# Nanobody mutations against the SPEG neighbor protein Ig-like domain

The target was the immunoglobulin-like domain of human SPEG neighbor protein, and the binder was a 120-residue nanobody.

Target sequence: PRVLEPLKDVVLIEGSAAKLTCRISAFPDPFIRWSKDGKELRDGPKYRYVFEDPDVVALVVRDGELADLGQYSINVTNPFGQCSDSARIL

Starting nanobody: QVQLQESGGGSVQAGGSLRLSCVASGSVSSIDFYDWYRQAPGKQRELVAGILSSGRTSYGDFVKGRFTISRDNAKNTVYLQMDSLKPEDTAVYYCAAWIFRGPSVVDDYWGHGTQVTVSS

Co-folded model of the target and the binder:
């Protein structure tokens, strides 16, 4: 797999949400893992994994607070390898 | 603006079934996805199921095949079919809708909730 359009830094407005988006080439079906400062983020009410057609993957961080600032990473894995990218929420 | 109205809650015995409905009105064409959440007294809200505008679905681990989310685009309605209900499923169930307004802006809208009570 590889990143076609990388993640970009985004600004978080307190009380609002931030969306980190990238485009990937993931042949065959990839496994996606998002993390913040090395800790895996679970899909749920705070962190939402988003998959858009055709090859866009995003993470939504809702209800923003100062603790949400920092470095976020995506790791994409399939049987043939893995790739990763990072961006900051400021 | 989006308004969400849940219905279909109630009391059932363990092993029973309920079908929850969530009718969306207002700017419904803008909705990117719907979720069902639940919250029991003294617990944090947890994701039950979600459905994207593409039709792709997801479920919380505790569901274990017992619940099914679906939608009827003609009626702007999202359903949660709950089968094999257990007392631990007792909670207020909420419908939520999510709209992406821009690169870093996400709006969310919530219904008032519908009570589900499962007795042993």
């Amino acid at each position: 797999p590889r990143v076609l359009e990388p993640l970009k830094d985004v600004v978080l407005i307190e009380g609002s949400a931030a969306k980190l988006t990238c485009r990937i080439s993931a042949f065959p079906d990839p496994f996606i893992r998002w993390s913040k400062d090395g800790k895996e983020l679970r899909d749920g009410p705070k962190y939402r994994y988003v998959f858009e057609d055709p090859d866009v993957v995003a993470l939504v961080v809702r209800d923003g607070e100062l603790a949400d600032l920092g470095q976020y990473s995506i790791n994409v894995t399939n049987p043939f390898g893995q790739c990763s990218d990072s961006a900051r929420i400021l | 603006q989006v308004q969400l109205q849940e219905s279909g809650g109630g009391s059932v015995q363990a092993g029973g079934s309920l079908r929850l409905s969530c009718v969306a009105s207002g700017s419904v064409s803008s909705i990117d996805f719907y979720d069902w959440y639940r919250q029991a007294p003294g617990k944090q809200r947890e994701l039950v199921a979600g459905i994207l505008s593409s039709g792709r679905t997801s479920y919380g681990d505790f569901v274990k095949g017992r619940f099914t989310i679906s939608r009827d685009n003609a009626k702007n309605t999202v359903y949660l079919q709950m089968d094999s209900l257990k007392p631990e499923d007792t909670a207020v169930y909420y419908c939520a809708a999510w709209i992406f307004r821009g690169p870093s802006v996400v709006d969310d809208y919530w219904g008032h909730g519908t009570q589900v009570t499962v007795s042993s």

The site on the target took in strand residues Glu5, Val10, Ala18 to Cys22, Arg48 to Asp53 and Val60, with loop residues Pro6 to Lys8, Ala17, Asp43 to Pro45 and Arg62. Numbering is sequential along each chain and follows no antibody scheme.

All structures and changes in binding were computed, and none was measured. Each candidate carried mutations in the nanobody and was compared with the template, the best design up to that point.

## Phe33 to Glu

The candidate had glutamate in place of Phe33 in CDR1. The starting design had no reliable docked position, so the phenylalanine's contacts were unknown. The variant showed poorer predicted binding and was dropped. It could not be placed reliably either, leaving the cause open.

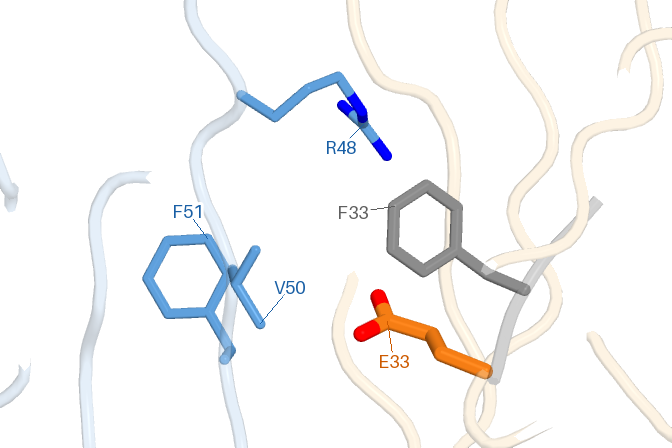
Glutamate in place of Phe33 near target Arg48, Val50 and Phe51, with the old side chain gray, the new one orange and target residues blue. Throughout, dashed lines are the polar contacts of just the one model drawn; the description keeps to bonds found in a majority of the models.

## Phe33 to Met, Pro103 to Arg

Methionine went in place of Phe33 and arginine in place of Pro103 in CDR3, neither having known contacts. Predicted affinity increased, and this candidate became the template.

Met33 lay against target Arg48. Arg103 rested on target Thr21 and hydrogen-bonded to the backbone of Pro6 and Thr21, despite the nearby positive charge of Lys8. Proline cannot donate hydrogen bonds, so arginine may have supplied an anchor, though the two mutations shared the credit.

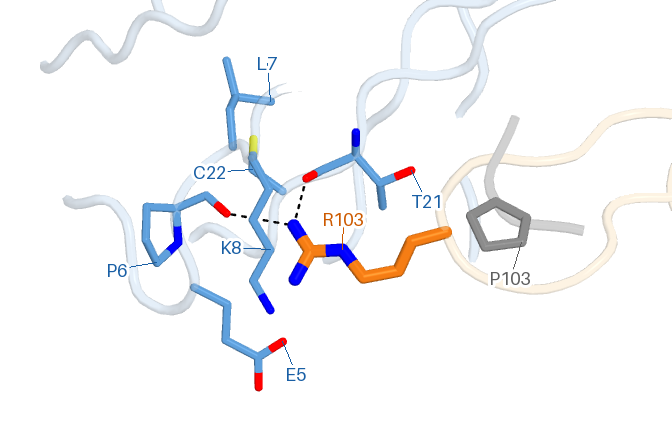
Arginine in place of Pro103, near target Glu5, Pro6, Lys8 and Thr21.

## Trp98 to Leu

Leucine went in place of Trp98, a CDR3 residue lying against target Arg62. This raised predicted affinity greatly, and the candidate became the template.

Leu98 only grazed Arg62, and Met33 eased away from target Arg48. Lost contacts do not explain a gain, but the bulky indole may have kept the surrounding residues from seating well.

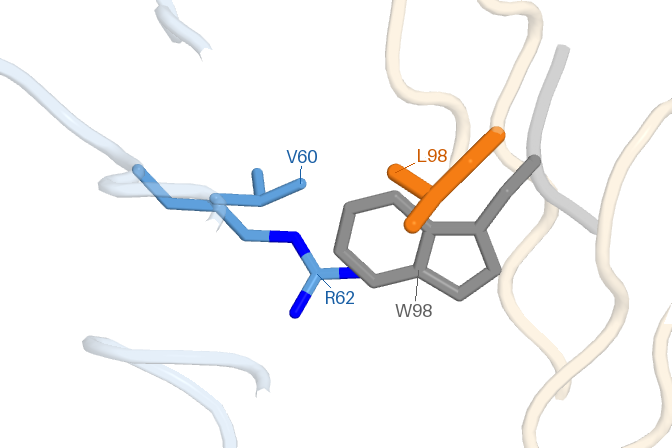
Leucine in place of Trp98, near target Val60 and Arg62.

## Asp35 to Asn

The candidate had asparagine in place of Asp35, a CDR1 residue that lay against target Arg48 and formed salt bridges with it and Arg62. Predicted affinity declined sharply, and the mutation was discarded.

No dependable complex emerged. Asparagine has nearly the shape of aspartate without its charge, which suggested that the two arginines needed a negative partner here.

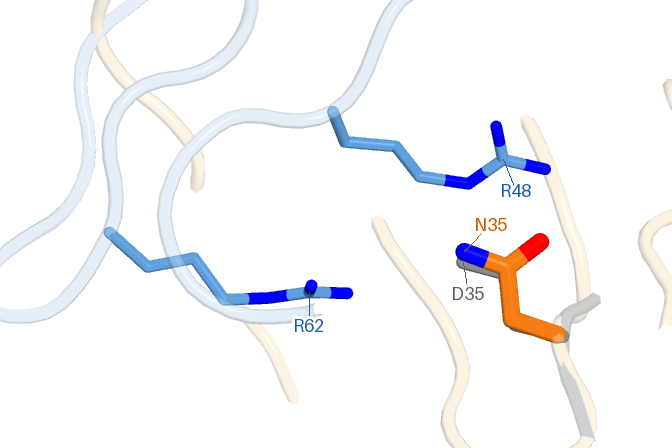
Asparagine in place of Asp35, overlaid on the earlier pose with target Arg48 and Arg62.

## Arg56 to Asp, Ser58 to Thr, Val106 to Ala

Aspartate went in place of Arg56, threonine in place of Ser58 and alanine in place of Val106. In CDR2, Arg56 had leaned on target Phe51 and hydrogen-bonded to its backbone, while Ser58 hydrogen-bonded to Arg48. Val106 in CDR3 had touched target Ala17, Lys19 and Val60. The variant showed much poorer predicted binding, and the template stood.

Asp56 found no steady partner, Thr58 only brushed Arg48, and Ala106 had just a backbone hydrogen bond with Ala17. Binder Leu98 gained contact with target Arg62, and Gly102 a backbone hydrogen bond to Lys19, but these apparently could not offset the combined losses.

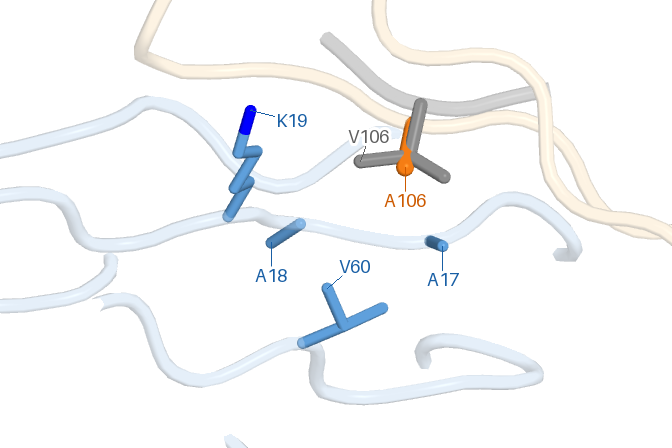
Alanine in place of Val106, near target Ala17, Lys19 and Val60.

## Arg56 to Leu, Arg103 to Tyr

Leucine went in place of Arg56, the partner of target Phe51, and tyrosine in place of Arg103, which by now supplemented its Pro6 and Thr21 contacts with a salt bridge to target Glu5. Predicted affinity decreased, and neither mutation was kept.

Leu56 still touched Phe51, without the hydrogen bond. Tyr103 lay against target Lys8, Val10 and Thr21 and bonded to the Lys8 and Thr21 backbone, while Val106 reached Ala18. The added packing seemingly did not repay the lost polar interactions.

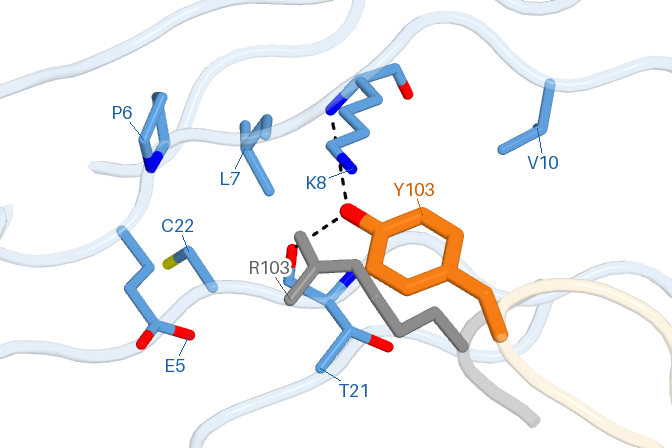
Tyrosine in place of Arg103, near target Glu5, Lys8, Val10 and Thr21.

## Gly50 to Tyr, Arg56 to Gly, Phe100 to Lys

The candidate had tyrosine in place of Gly50, glycine in place of Arg56 and lysine in place of Phe100. Gly50 in CDR2 had skimmed target Arg48, Arg56 had held Phe51, and Phe100 in CDR3 had rested on Lys19, Val50 and Glu52. The mutations lowered predicted affinity severely and were dropped.

The binder could not be docked with confidence. Crowding at position 50, the missing arginine and a positive charge beside target Lys19 were all plausible causes.

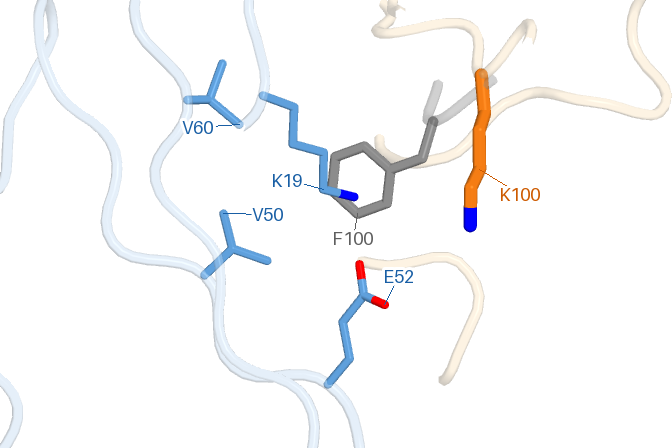
Lysine in place of Phe100, near target Lys19, Val50 and Glu52.

## Arg56 to Ile

Isoleucine alone went in place of Arg56, which had both packed and hydrogen-bonded with target Phe51. Predicted affinity declined, so arginine stayed.

Ile56 touched target Asp53 instead. Like the other replacements tried here, it lacked a long side chain that donates hydrogen bonds, which probably suited this stretch of backbone and its acidic neighbors.

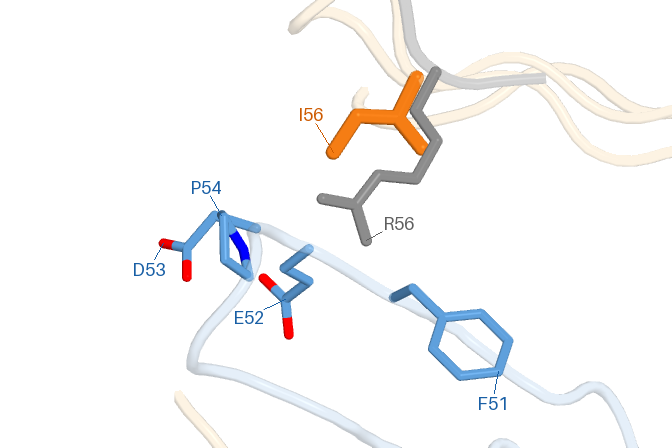
Isoleucine in place of Arg56, near target Phe51 and Asp53.

## Leu52 to Phe, Leu98 to Tyr

Phenylalanine went in place of Leu52 in CDR2, and tyrosine in place of Leu98. The leucines had made only glancing contact, the former with target Val50, Phe51 and Glu52, the latter with Arg62. The variant showed poorer predicted binding and was set aside.

Phe52 settled against Val50 and Phe51, Tyr98 still only grazed Arg62, and Met33 regained target Arg48. A ring at 98 may have been too bulky, as tryptophan seemed to be, but its effect was not isolated.

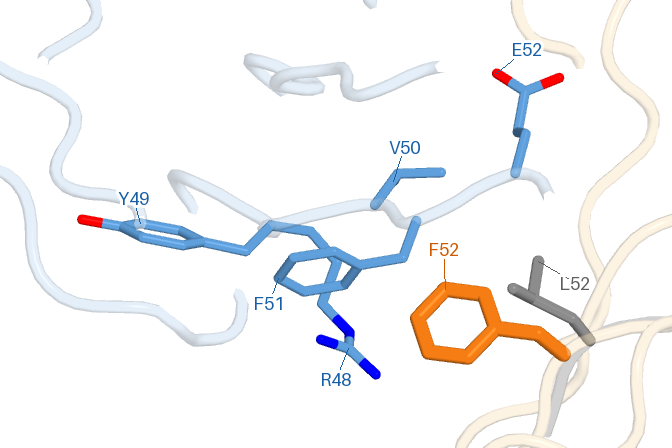
Phenylalanine in place of Leu52, near target Val50, Phe51 and Glu52.

## Met33 to Phe

The original phenylalanine returned in place of Met33, which had lightly touched target Arg48, Tyr49 and Val50. Predicted affinity decreased relative to the template, which kept its methionine.

Phe33 pressed against Arg48, and Leu98 reached target Val60. These gains did not explain the result, though a flexible chain may have fitted more easily than a rigid ring.

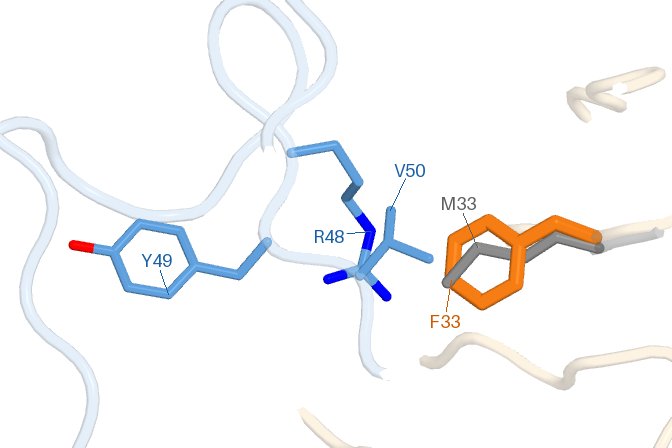
Phenylalanine in place of Met33, near target Arg48, Tyr49 and Val50.

## Arg56 to Asp, Phe100 to Tyr, Arg103 to Lys

Aspartate went in place of Arg56, tyrosine in place of Phe100 and lysine in place of Arg103. The old residues had engaged, respectively, target Phe51, the patch around Val50, and Glu5, Pro6 and Thr21. The combination lowered predicted affinity greatly and was discarded.

The model gave no trustworthy complex. Aspartate may have been repelled by target Glu52 and Asp53, and lysine lacks arginine's broad hydrogen-bonding head, but no single cause could be assigned.

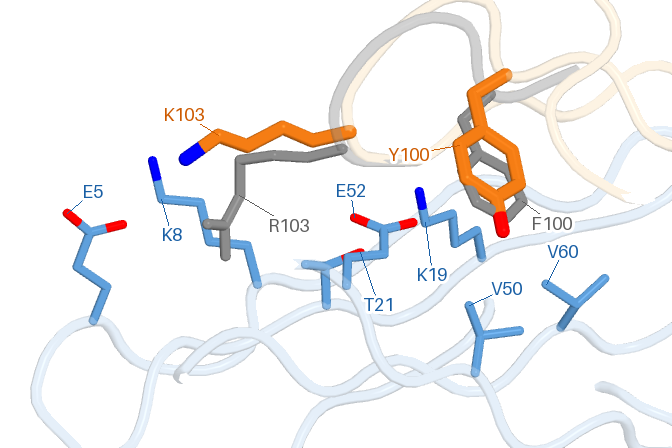
Lysine in place of Arg103 and tyrosine in place of Phe100, near target Glu5, Lys19, Thr21 and Val50.

## Phe100 to Val, Ser104 to Arg, Asp108 to Tyr

The CDR3 mutations were valine in place of Phe100, arginine in place of Ser104 and tyrosine in place of Asp108. Phe100 had covered target Lys19, Val50 and Glu52. Ser104 had touched target Val10 and paired backbone to backbone with Lys19, and Asp108 had formed a salt bridge with Arg62. Predicted affinity declined steeply, and the template stood.

The binding position became uncertain, perhaps because a ring and an acid were removed while bulk was added close to the target's backbone.

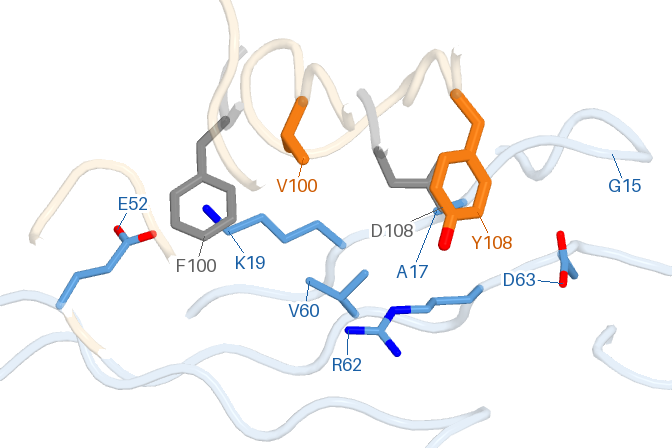
Valine in place of Phe100 and tyrosine in place of Asp108, near target Lys19, Glu52 and Arg62.

## Asp108 to Met

Methionine alone went in place of Asp108, the salt-bridge partner of target Arg62. The variant showed much poorer predicted binding and was dropped.

The nanobody shifted, leaving Met108 skimming target Gly15, Ser16 and Arg62. Binder Met33 gained Arg48 and Arg62, and Leu47 moved from Arg48 to Pro45, while Tyr37 lost Pro45 and Phe100 lost Glu52. The salt bridge had probably helped fix the whole binder's orientation.

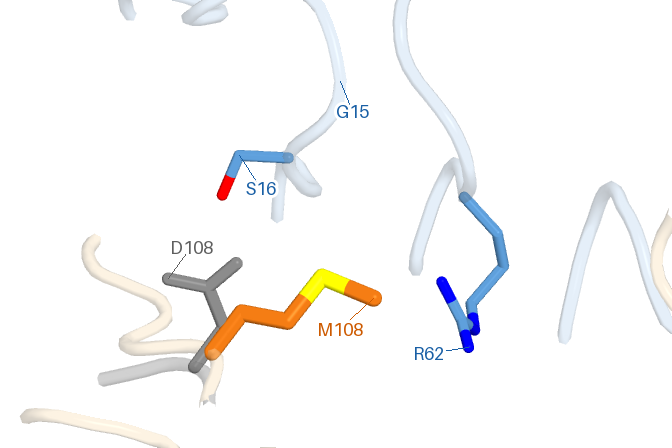
Methionine in place of Asp108 near target Gly15, Ser16 and Arg62, with the old binder overlaid on the new pose.

## Met33 to Phe, Phe100 to Tyr, Ser104 to Asn

Phenylalanine went in place of Met33, tyrosine in place of Phe100 and asparagine in place of Ser104. Met33 had brushed target Arg48 to Val50, Phe100 had covered Lys19, Val50 and Glu52, and Ser104 had met Val10 and the Lys19 backbone. Predicted affinity decreased sharply, and none was kept.

Phe33 touched both Arg48 and Arg62, Tyr100 exchanged Glu52 for Val60, and Asn104 hydrogen-bonded to Thr21 instead of Lys19. The binder moved, gaining framework contacts with target Gly15 and Asp63 but losing those with Pro45 and Arg48, along with the packing of Arg56 against Phe51. The new arrangement apparently fitted less well.

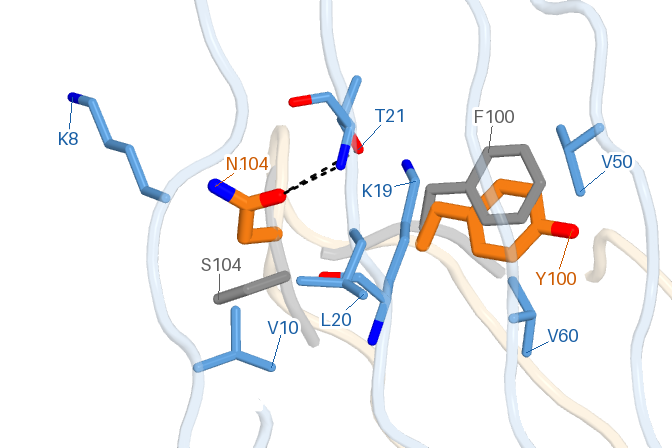
Tyrosine in place of Phe100 and asparagine in place of Ser104, near target Val10, Lys19, Thr21 and Val50.

## Val28 to Ile, Ser58 to Asn, Gly102 to Ser

The candidate had isoleucine in place of Val28, asparagine in place of Ser58 and serine in place of Gly102. Val28 in CDR1 had no steady partner, Ser58 hydrogen-bonded to target Arg48, and Gly102 in CDR3 grazed Lys19. The mutations raised predicted affinity and were carried into the template.

Each new residue behaved much like its predecessor, while Val106 traded target Val60 for Ala18. The contacts offered no clear explanation, and no single mutation could be credited.

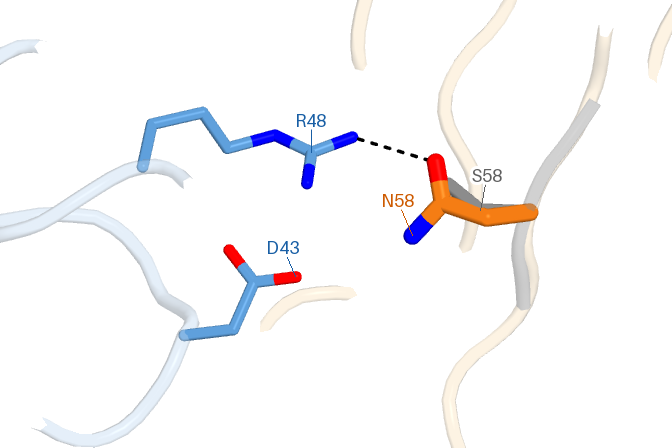
Asparagine in place of Ser58, near target Asp43 and Arg48.

## Leu98 to Ile

Isoleucine went in place of Leu98, which now lay against target Val60. Predicted affinity declined, and leucine stayed.

Ile98 leaned on target Arg62 instead, and Val106 returned from Ala18 to Val60. The residues are the same size, so shape probably mattered, with isoleucine branching closer to the backbone.

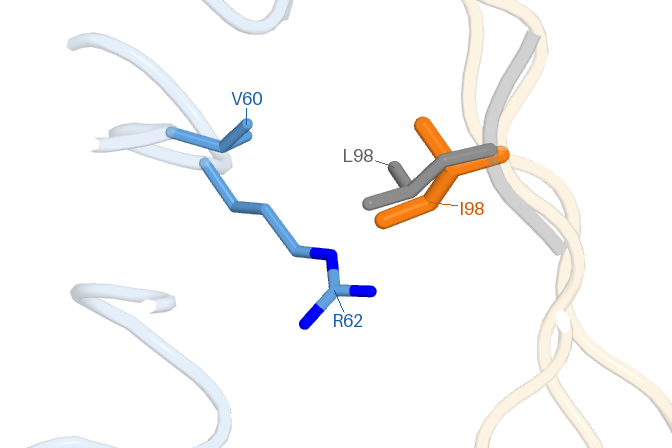
Isoleucine in place of Leu98, near target Val60 and Arg62.

## Leu52 to Tyr

Tyrosine went in place of Leu52, which lightly touched target Val50, Phe51 and Glu52. The variant showed essentially unchanged predicted binding, and the template was retained.

Tyr52 lay against Phe51 and hydrogen-bonded to its backbone, and Val106 gained target Val60. However, Met33 lost target Val50 and Ser104 lost its backbone bond with Lys19, so gains and losses may have canceled.

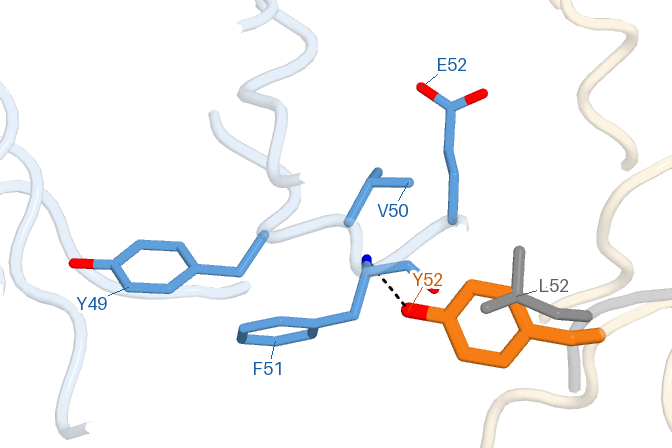
Tyrosine in place of Leu52, near target Tyr49, Val50, Phe51 and Glu52.

## Leu52 to Tyr, Phe100 to Asn, Asp108 to Tyr

Tyrosine went in place of Leu52, asparagine in place of Phe100 and tyrosine in place of Asp108. Leu52 had skimmed target Val50 to Glu52, Phe100 had covered Lys19, Val50 and Glu52, and Asp108 had paired with Arg62. Predicted affinity decreased greatly, and the candidate was discarded.

Tyr52 touched Val50 and Phe51 and bonded to the target's Tyr49 backbone. Asn100 hydrogen-bonded to Lys19 and Glu52, and Tyr108 to Arg62, while binder Ser104, Val106 and Trp110 each lost contact with a partner. Since Tyr52 alone had been neutral, the likelier cause was trading a ring and a salt bridge for hydrogen bonds.

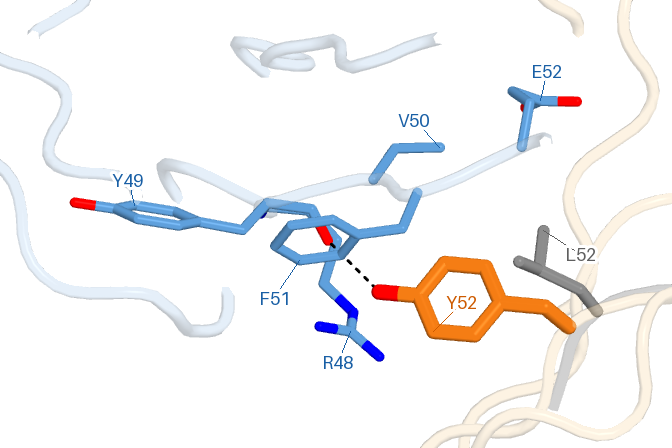
Tyrosine in place of Leu52, near target Tyr49, Val50 and Phe51.

## The resulting design and the target's preferences

The best design carried Ile28, Met33, Asn58, Leu98, Ser102 and Arg103. It had a confidently modeled interface and was predicted to bind far better than the start.

Final nanobody: QVQLQESGGGSVQAGGSLRLSCVASGSISSIDMYDWYRQAPGKQRELVAGILSSGRTNYGDFVKGRFTISRDNAKNTVYLQMDSLKPEDTAVYYCAALIFRSRSVVDDYWGHGTQVTVSS

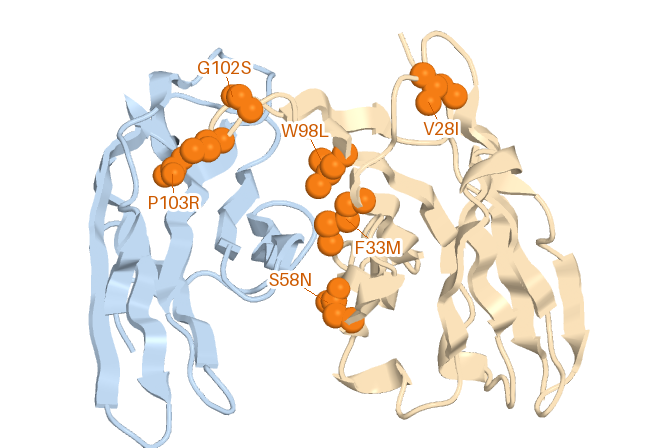
The final complex, with the target pale blue, the binder pale orange and side chains that differ from the start as orange spheres.

The predictions favored acids facing the target's arginines: Asp35 for Arg48 and Arg62, and Asp108 for Arg62. A neutral replacement at either position was enough for a large predicted loss. Binder Tyr37, Leu47, Asn58 and Trp110 surrounded the same arginines.

Elsewhere, the models favored long hydrogen-bond donors, with Arg56 beside target Phe51 and Arg103 reaching Glu5, Pro6 and Thr21. They preferred flexible methionine at 33 against target Val50, and leucine at 98 against Val60. Phe100 over target Lys19, Val50 and Glu52, small Ser104 at the Lys19 backbone, and Val106 against Ala17 to Lys19 also looked worth keeping, although they were changed only in combinations.

Position 52 tolerated tyrosine. The predictions argued against removing either acid, shortening Arg56, placing a ring at 33, or using a bulky or beta-branched side chain at 98, even where the mutation added contacts.